Mutating a minibinder against a bacterial SDR family oxidoreductase

A phenylalanine stands out among the alanines of one helix of the target, a bacterial SDR family oxidoreductase. The starting design, a 71-residue minibinder, gathers hydrophobic side chains around this ring and pairs its third strand with a neighboring target strand.

Target sequence: FALVARKGMTAYAASKAAANAFTKSLGLELAEYGIRCNVVAPGSTDTPMLRAMLGDSSDAGLVAGSLGDYKPGIPLGRVAQPQHIADAVAFLLSDQAAHITMHTLVVDGGATLGV

Starting binder: MTREEAREVVDSLKGQPPEEFERRLAEYMPDFRVRVEQRGDNLLIGIPAKEGAPEDTPYVVINGAEELPRQ

Modelled complex:
Amino acid sequence: FALVARKGMTAYAASKAAANAFTKSLGLELAEYGIRCNVVAPGSTDTPMLRAMLGDSSDAGLVAGSLGDYKPGIPLGRVAQPQHIADAVAFLLSDQAAHITMHTLVVDGGATLGV
Amino acid sequence: MTREEAREVVDSLKGQPPEEFERRLAEYMPDFRVRVEQRGDNLLIGIPAKEGAPEDTPYVVINGAEELPRQ
Repeated sequence: FALVARKGMTAYAASKAAANAFTKSLGLELAEYGIRCNVVAPGSTDTPMLRAMLGDSSDAGLVAGSLGDYKPGIPLGRVAQPQHIADAVAFLLSDQAAHITMHTLVVDGGATLGV
Repeated sequence: MTREEAREVVDSLKGQPPEEFERRLAEYMPDFRVRVEQRGDNLLIGIPAKEGAPEDTPYVVINGAEELPRQ
């Protein structure tokens, strides 16, 4: 799971794996009640926390990626906005997702190639 | 989390506030800081690792949580 050399990426990968496993177990138990259970897995998102990490630096390095740090870039060319994550959450909560459960929806602009 | 553990968590939630769900989940995932947020009829559950910075926390999204088992 955590083959990443960087501490921050290892912690996120562990969290994602836990959310995936939890969602499948809990989703199975909830399904008989008609309750759906899914994961939204955001990538880099423009938040006060991310801006604090960047300081005065732009987010261009996150978009381009770094081979030395094993950080993929963002194919869509920008970090996500909080609204992009919120829209994914709203969709999964809506009746338009009525047949979707135990799914992980990655919202990272393609950075992980959907995984 | 095993299926048996998941069933126990679901069974223990009857009539309980989100804080109890959070506490029960944390018992099954001691390496993670589980946070539960109720938004109307739905739950958002953050599962950041305890030793990491939680800037891109995945969220488990559960719709219709008010319909959890009653009797």

All structures and outcomes here come from computation, with nothing measured at the bench. Mutations are always in the binder, and each mutant is compared with the template, the best design so far.

1. Problem: Binder loop residue Met29 rests on target Phe22, while Leu44, in strand 2, grazes target Val89. What do M29K and L44A do?

Solution: The mutant underperforms in silico and is dropped. It cannot be placed reliably on the target. A charge beside the ring or the loss of leucine's bulk could be responsible.

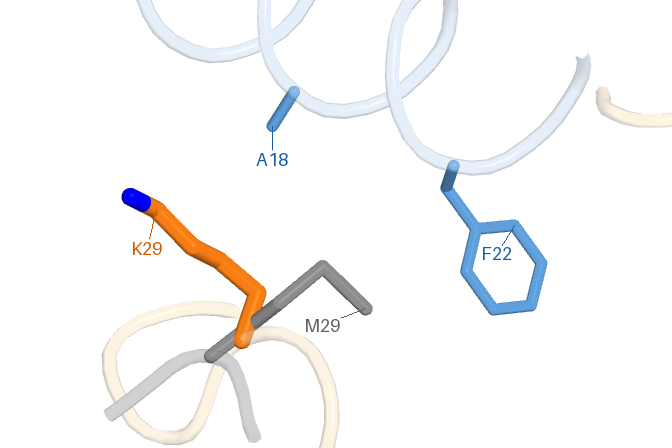
M29K near target Ala18 and Phe22, with the old side chain gray, the new one orange and target residues blue. Throughout, dashed lines are the polar contacts of just the one model drawn; the text goes by what most predictions agree on, which may be fewer bonds.

2. Problem: Binder Arg3, in helix 1, touches target Leu28. Asn63, in strand 3, pairs with the backbone of target Arg36 and touches target Leu93. How do R3E and N63Q fare?

Solution: They are predicted to be tolerated, but are not adopted. Glu3 has no lasting contact, while Gln63 preserves asparagine's contacts, probably because backbone pairing depends little on side-chain length.

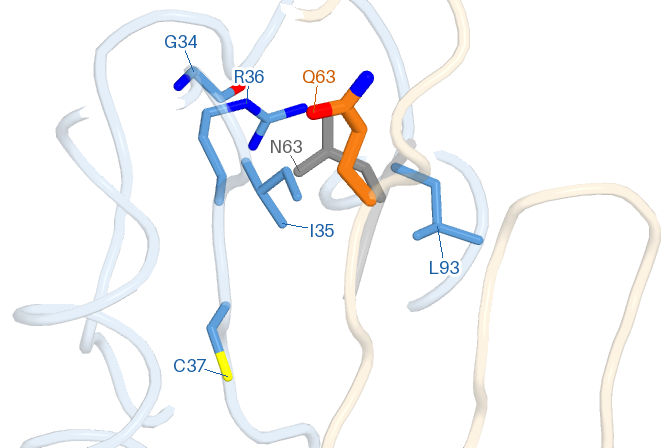
N63Q beside target Arg36 and Leu93.

3. Problem: Binder Arg3 meets target Leu28, loop residue Pro58 lies against target Tyr12, Ser15, Lys16 and Ala41, and Tyr59 in strand 3 pairs with target Val40. What follows from R3Y, P58A and Y59I?

Solution: Predicted affinity hardly moves, and the template stays. Tyr3 and Ala58 make little contact, but Ile59 keeps the backbone bond. Binder Thr57 may compensate by reaching target Tyr12 and Ser15.

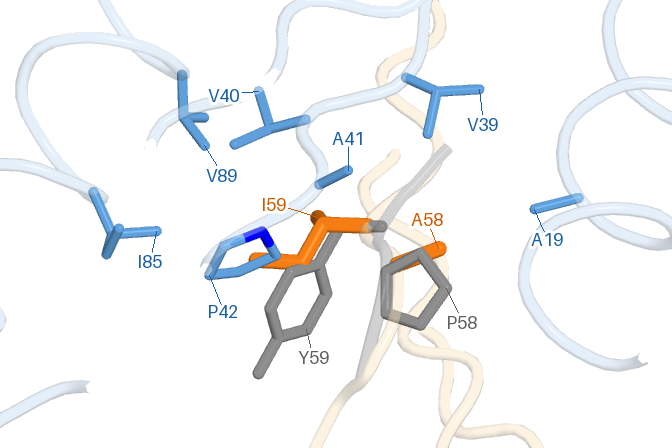
P58A and Y59I near target Ala19, Val40 and Ala41.

4. Problem: In the binder's loops, Gly52 brushes target Ala11 and Pro69 contacts target Tyr33. Binder Tyr59 pairs with target Val40. What comes of G52R, Y59F and P69H?

Solution: The mutant ties with the template in silico and is set aside. Phe59 adds hydrophobic contact with target Val40, Ile85 and Val89, whereas Arg52 and His69 find no steady partner. Gains and losses may cancel.

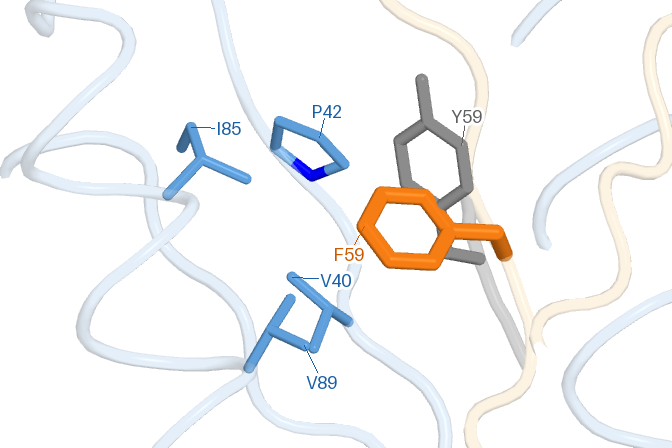
Y59F with target Val40, Ile85 and Val89.

5. Problem: Binder Ile62, in strand 3, sits against target Leu30 and Cys37. Binder Thr2 and Gly64 skim target Ser25 and Ile35, respectively. What is expected of T2H, I62F and G64L?

Solution: The set is predicted to be damaging and is discarded. No dependable pose emerges. A rigid ring may crowd isoleucine's place, although no single mutation can be blamed.

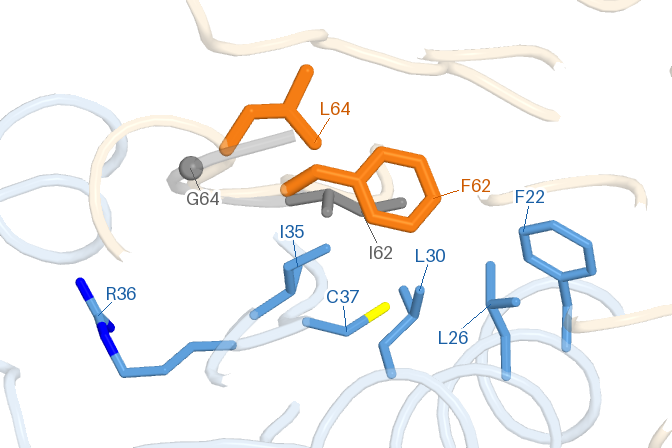
I62F and G64L near target Leu30, Ile35 and Cys37.

6. Problem: Binder Arg3 touches target Leu28, Asn42 in strand 2 touches target Leu93, and loop residue Leu68 covers target Leu30 and Ile35. How do R3N, N42L and L68M compare?

Solution: The modelled interaction gets weaker, so the template stands. Leucine and methionine look suited to these greasy partners, but the binder's placement is too uncertain for contacts to explain the result.

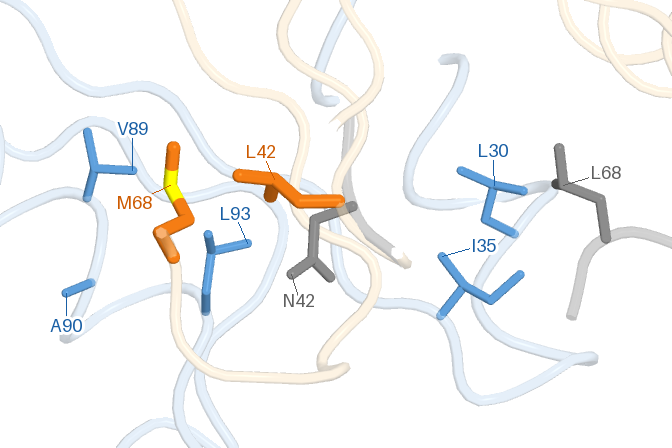
L68M and N42L, overlaid on the template's pose, near target Leu30, Ile35 and Leu93.

7. Problem: Binder loop residue Glu55 leans on target Met49 and Met53, while Gly64 just reaches target Ile35. What happens with E55A and G64V?

Solution: Predicted affinity decreases, and neither is kept. With no trustworthy pose, lost packing against the methionines and altered loop geometry remain guesses.

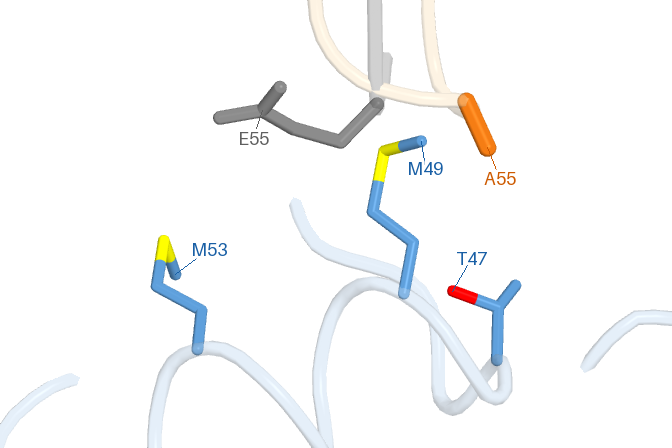
E55A beside target Thr47, Met49 and Met53.

8. Problem: Binder loop residue Asp56 contacts target Tyr12 and Gly43, Val60 in strand 3 contacts target Ala19 and Phe22, and Pro69 meets target Tyr33. What do D56V, V60Y and P69R bring?

Solution: The modelled interaction is about as strong as before, and the template remains. Val56 adds target Pro42, while Tyr60 hydrogen-bonds to the backbone of target Ala19 and reaches target Thr23, Cys37 and Val39. However, Arg69 disengages and binder Ile45 and Ile47 lose target Phe22, suggesting that new packing merely replaces old.

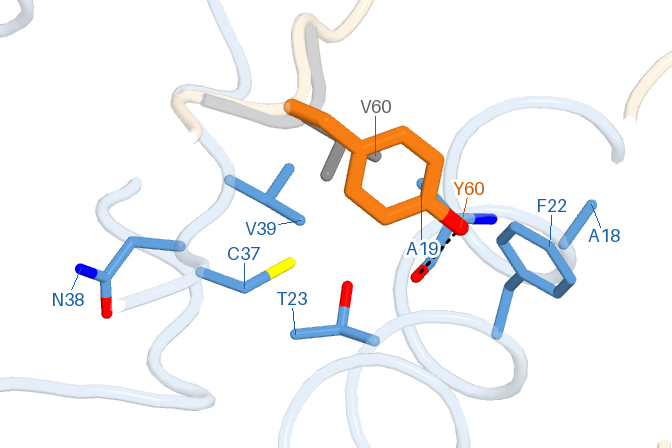
V60Y among target Ala19, Phe22, Thr23 and Val39.

9. Problem: Binder Val10, in helix 1, lies on target Leu26 and Leu30, and Asp56 on target Tyr12 and Gly43. What is the effect of V10I and D56R?

Solution: Predicted affinity increases greatly, and this mutant becomes the template. Arg56 keeps aspartate's partners and adds target Ser44. Ile10 now meets target Leu30 and Tyr33, and binder Val9 takes up target Leu26 and Leu30, although binder Arg7 loses its salt bridge to target Glu29. Arginine's reach, a better hydrophobic fit for the helix, or both may explain the gain.

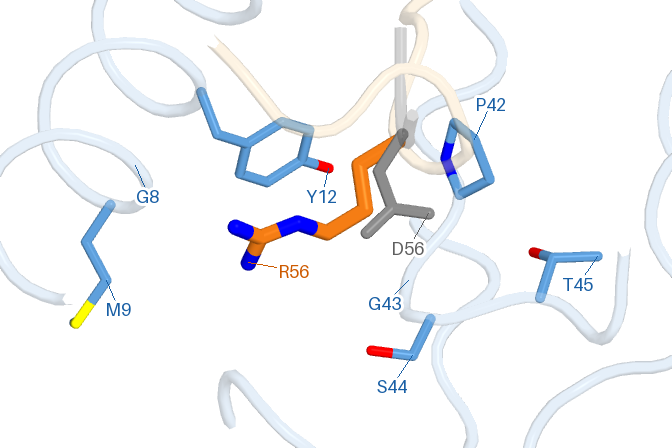
D56R with target Tyr12, Gly43 and Ser44.

10. Problem: Binder Tyr59 bonds to target Val40 through its backbone, and loop residue Glu66 has no regular partner. Do Y59R and E66Q matter?

Solution: Both are predicted to be tolerated as a pair, leaving the template in place. Arg59 retains the bond and Gln66 stays free, so the backbone seems to do the main work at position 59.

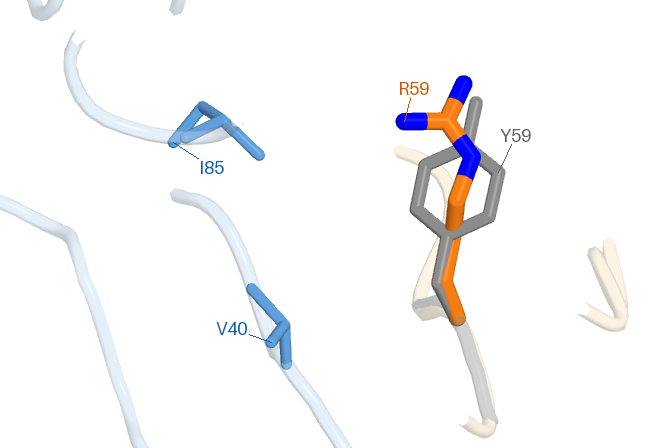
Y59R near target Val40 and Ile85.

11. Problem: Binder Arg56 touches target Tyr12, Gly43 and Ser44. Binder Tyr59 and Val61 pair with target Val40 and Asn38, and Val61 also meets target Val89 and Leu92. What results from R56V, Y59M and V61M?

Solution: This mutant underperforms in silico and is rejected. Strand pairing survives and Met61 spreads to target Val39, Val40 and Leu93, but Val56 reaches only target Pro42. Losing arginine's contacts or crowding the strand could account for the decline.

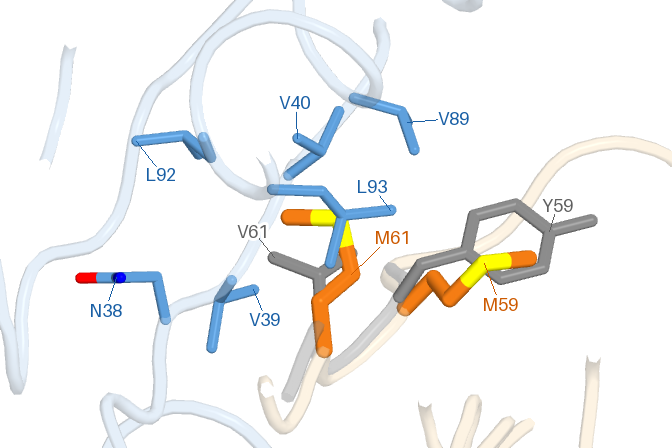
V61M and Y59M by target Asn38, Val40, Val89 and Leu92.

12. Problem: Binder Asn42 contacts target Leu93, Pro58 nestles against target Tyr12, Ser15 and Lys16, and Tyr59 pairs with target Val40. Where do N42D, P58F and Y59M lead?

Solution: Predicted affinity decreases sharply, and the template is retained. No credible pose is found. Since alanine is tolerated at 58 in mutant 3, phenylalanine may be too large, though a new charge beside target Leu93 could also hurt.

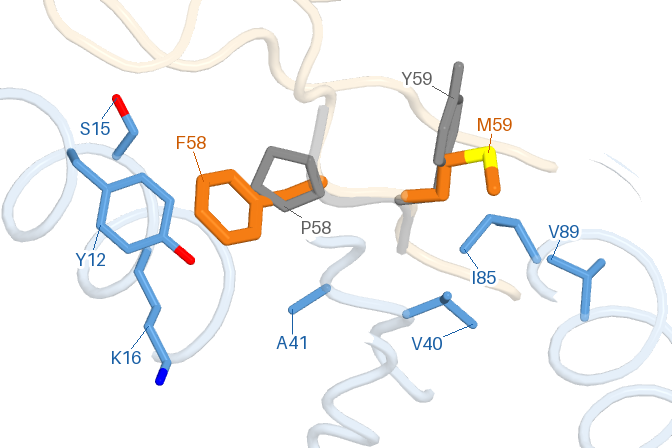
P58F and Y59M near target Tyr12, Ser15, Lys16 and Val40.

13. Problem: Binder Arg3 now forms a salt bridge with target Glu29, Glu5 in the same helix grazes target Leu26, and Arg56 meets target Tyr12, Gly43 and Ser44. How do R3K, E5N and R56K perform?

Solution: Together they are predicted to be advantageous and enter the template. Lys56 adds target Pro42 to arginine's contacts. Lys3 and Asn5 touch the target only lightly, while binder Thr2 settles on target Glu29. Lysine's flexibility may help, as may removing an acid near a hydrophobic patch.

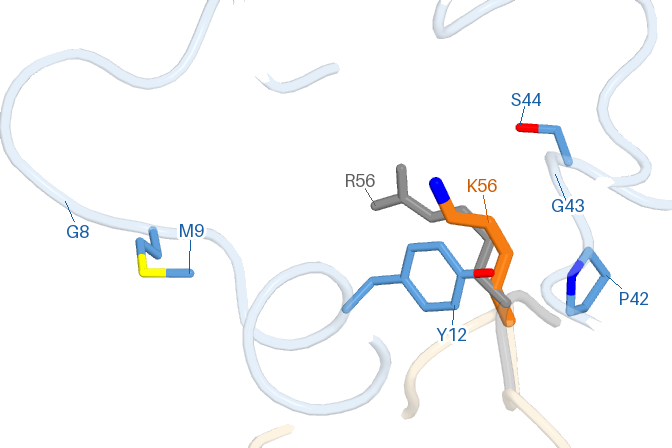
R56K with target Tyr12, Pro42, Gly43 and Ser44.

14. Problem: Binder Phe32, in strand 1, covers target Ala14, Ser15 and Ala18. Lys56 spans target Tyr12 and Pro42 through Ser44, and Pro58 touches target Tyr12, Ser15, Lys16 and Ala19. What about F32Y, K56E and P58R?

Solution: The modelled interaction gets much weaker, and the mutant is abandoned. The binder shifts, Glu56 loses target Tyr12 and Ser44, and Arg58 lies close to target Lys16, which probably repels it. Tyr32 hydrogen-bonds to the target backbone, but binder Ile47 and Ala49 lose their bonds to target Ser15.

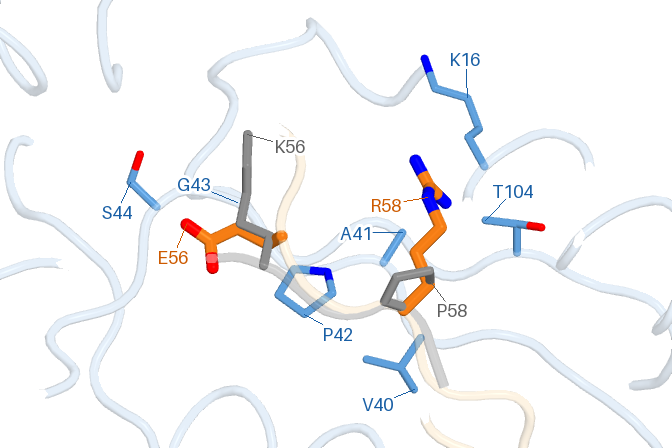
P58R and K56E near target Lys16, Pro42 and Gly43.

15. Problem: Binder Phe32 lies across target Ala14, Ser15 and Ala18, while Gly64 has no persistent contact. What do F32L and G64R change?

Solution: The pair is predicted to be damaging and is not carried forward. Leu32 retains only target Ala18, and Arg64 brushes target Gly34 and Ile35. A broad ring plausibly covers the helix's small side chains better than leucine does.

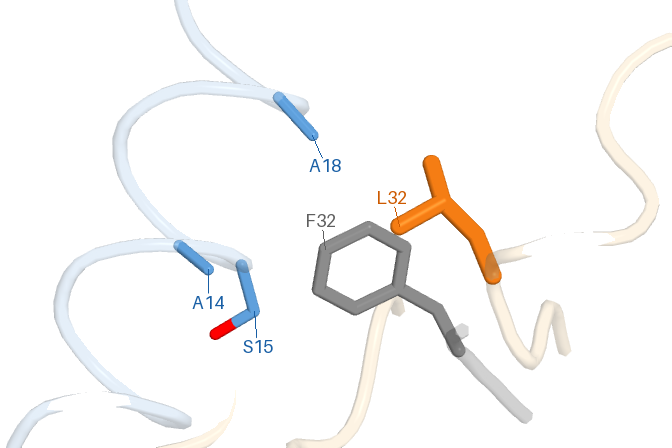
F32L against target Ala14, Ser15 and Ala18.

16. Problem: Binder Ala6, in helix 1, touches target Leu30, loop residue Ala53 skims target Met49, and Val61 contacts target Asn38, Val89 and Leu92. How do A6L, A53V and V61M turn out?

Solution: Predicted affinity decreases, so the template holds. Leu6 moves to target Phe22, Ser25 and Leu26, Val53 grazes target Met53, and Met61 again broadens its contacts. Binder Val9 loses target Leu26 and Leu30, hinting that added bulk unseats helix 1.

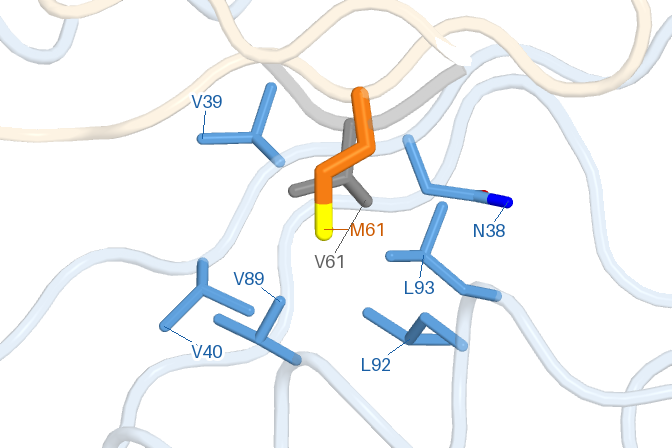
V61M among target Asn38, Val89, Leu92 and Leu93.

17. Problem: Binder Pro48, in strand 2, lightly touches target Ser15, Lys56 spans target Tyr12 and Pro42 through Ser44, and Gly64 lacks a steady partner. What follows from P48L, K56R and G64R?

Solution: The mutant outperforms the template in silico and replaces it. Leu48 and Arg64 add no firm contact, and Arg56 gives up target Pro42. Binder Ile47 gains target Phe22 but loses its bond to target Ser15, while binder Pro58 trades target Tyr12 for Ala41. These exchanges do not clearly explain the gain.

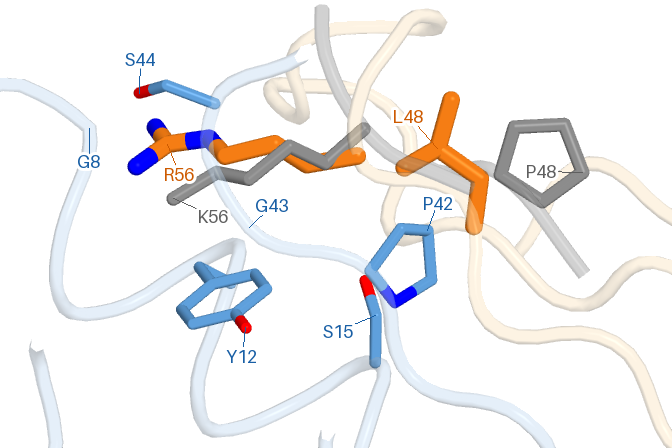
K56R and P48L near target Tyr12, Ser15, Gly43 and Ser44.

18. Problem: Binder Lys3, Ala6 and Leu68 rest on target Glu29, Leu30 and Ile35, respectively. What do K3L, A6L and L68I do?

Solution: The modelled interaction gets weaker, and the mutations are dropped. Leu3 only grazes target Ser25, Leu6 meets target Phe22 and Ser25, and Ile68 switches to target Leu30. As in mutant 16, binder Thr2 and Val9 lose contacts, suggesting that leucine at 6 displaces the helix.

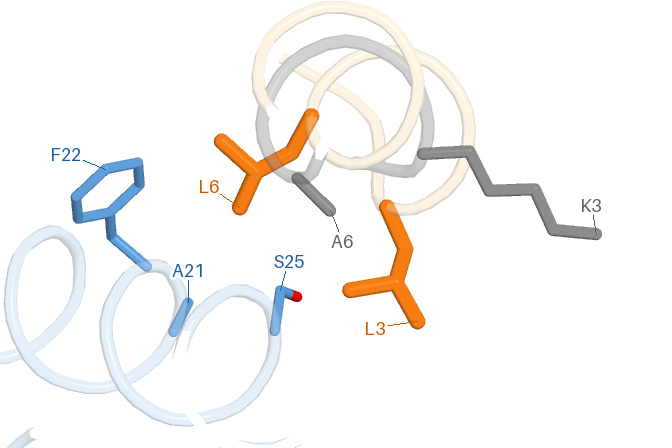
A6L and K3L near target Ala21, Phe22 and Ser25, with the old binder overlaid on the new pose.

The best design overall is mutant 17, which carries R3K, E5N, V10I, P48L, D56R and G64R. It far outperforms the starting binder in silico, and its interface is predicted with confidence.

Final binder: MTKENAREVIDSLKGQPPEEFERRLAEYMPDFRVRVEQRGDNLLIGILAKEGAPERTPYVVINRAEELPRQ

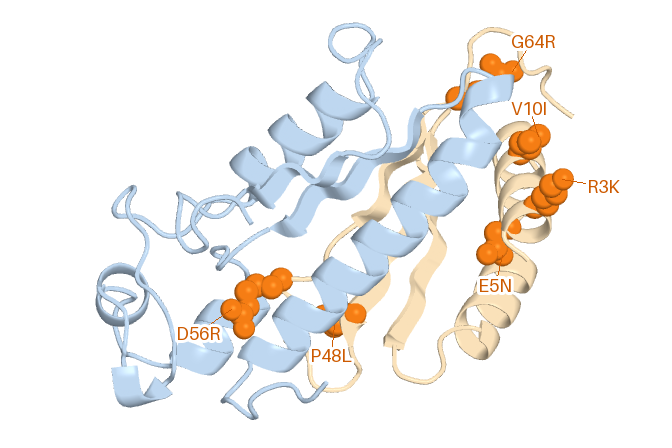
The final complex, with the target pale blue, the binder pale orange and side chains that differ from the start as orange spheres.

The predictions favor a binder whose positions 59, 61 and 63 pair through the backbone with target Val40, Asn38 and Arg36, with some side-chain freedom at 59 and 63. Around this strand, hydrophobic binder residues Leu25, Ile45 and Ile47 surround target Phe22, and binder Phe32 covers target Ala14 and Ala18. Binder Ala6, Val9 and Ile10 fit the patch formed by target Leu26, Leu30 and Tyr33. Every improved mutant has a long, positive side chain at 56, beside target Tyr12, Gly43 and Ser44, though the choice between arginine and lysine is unresolved.

The predictions argue against bulk at binder positions 6, 58 and 61, a positive charge close to target Lys16, and replacing binder Phe32. Because mutations always come in groups here, these preferences are inferences. Larger side chains often reach more of the target while other residues lose contact, so each is best judged across the whole interface.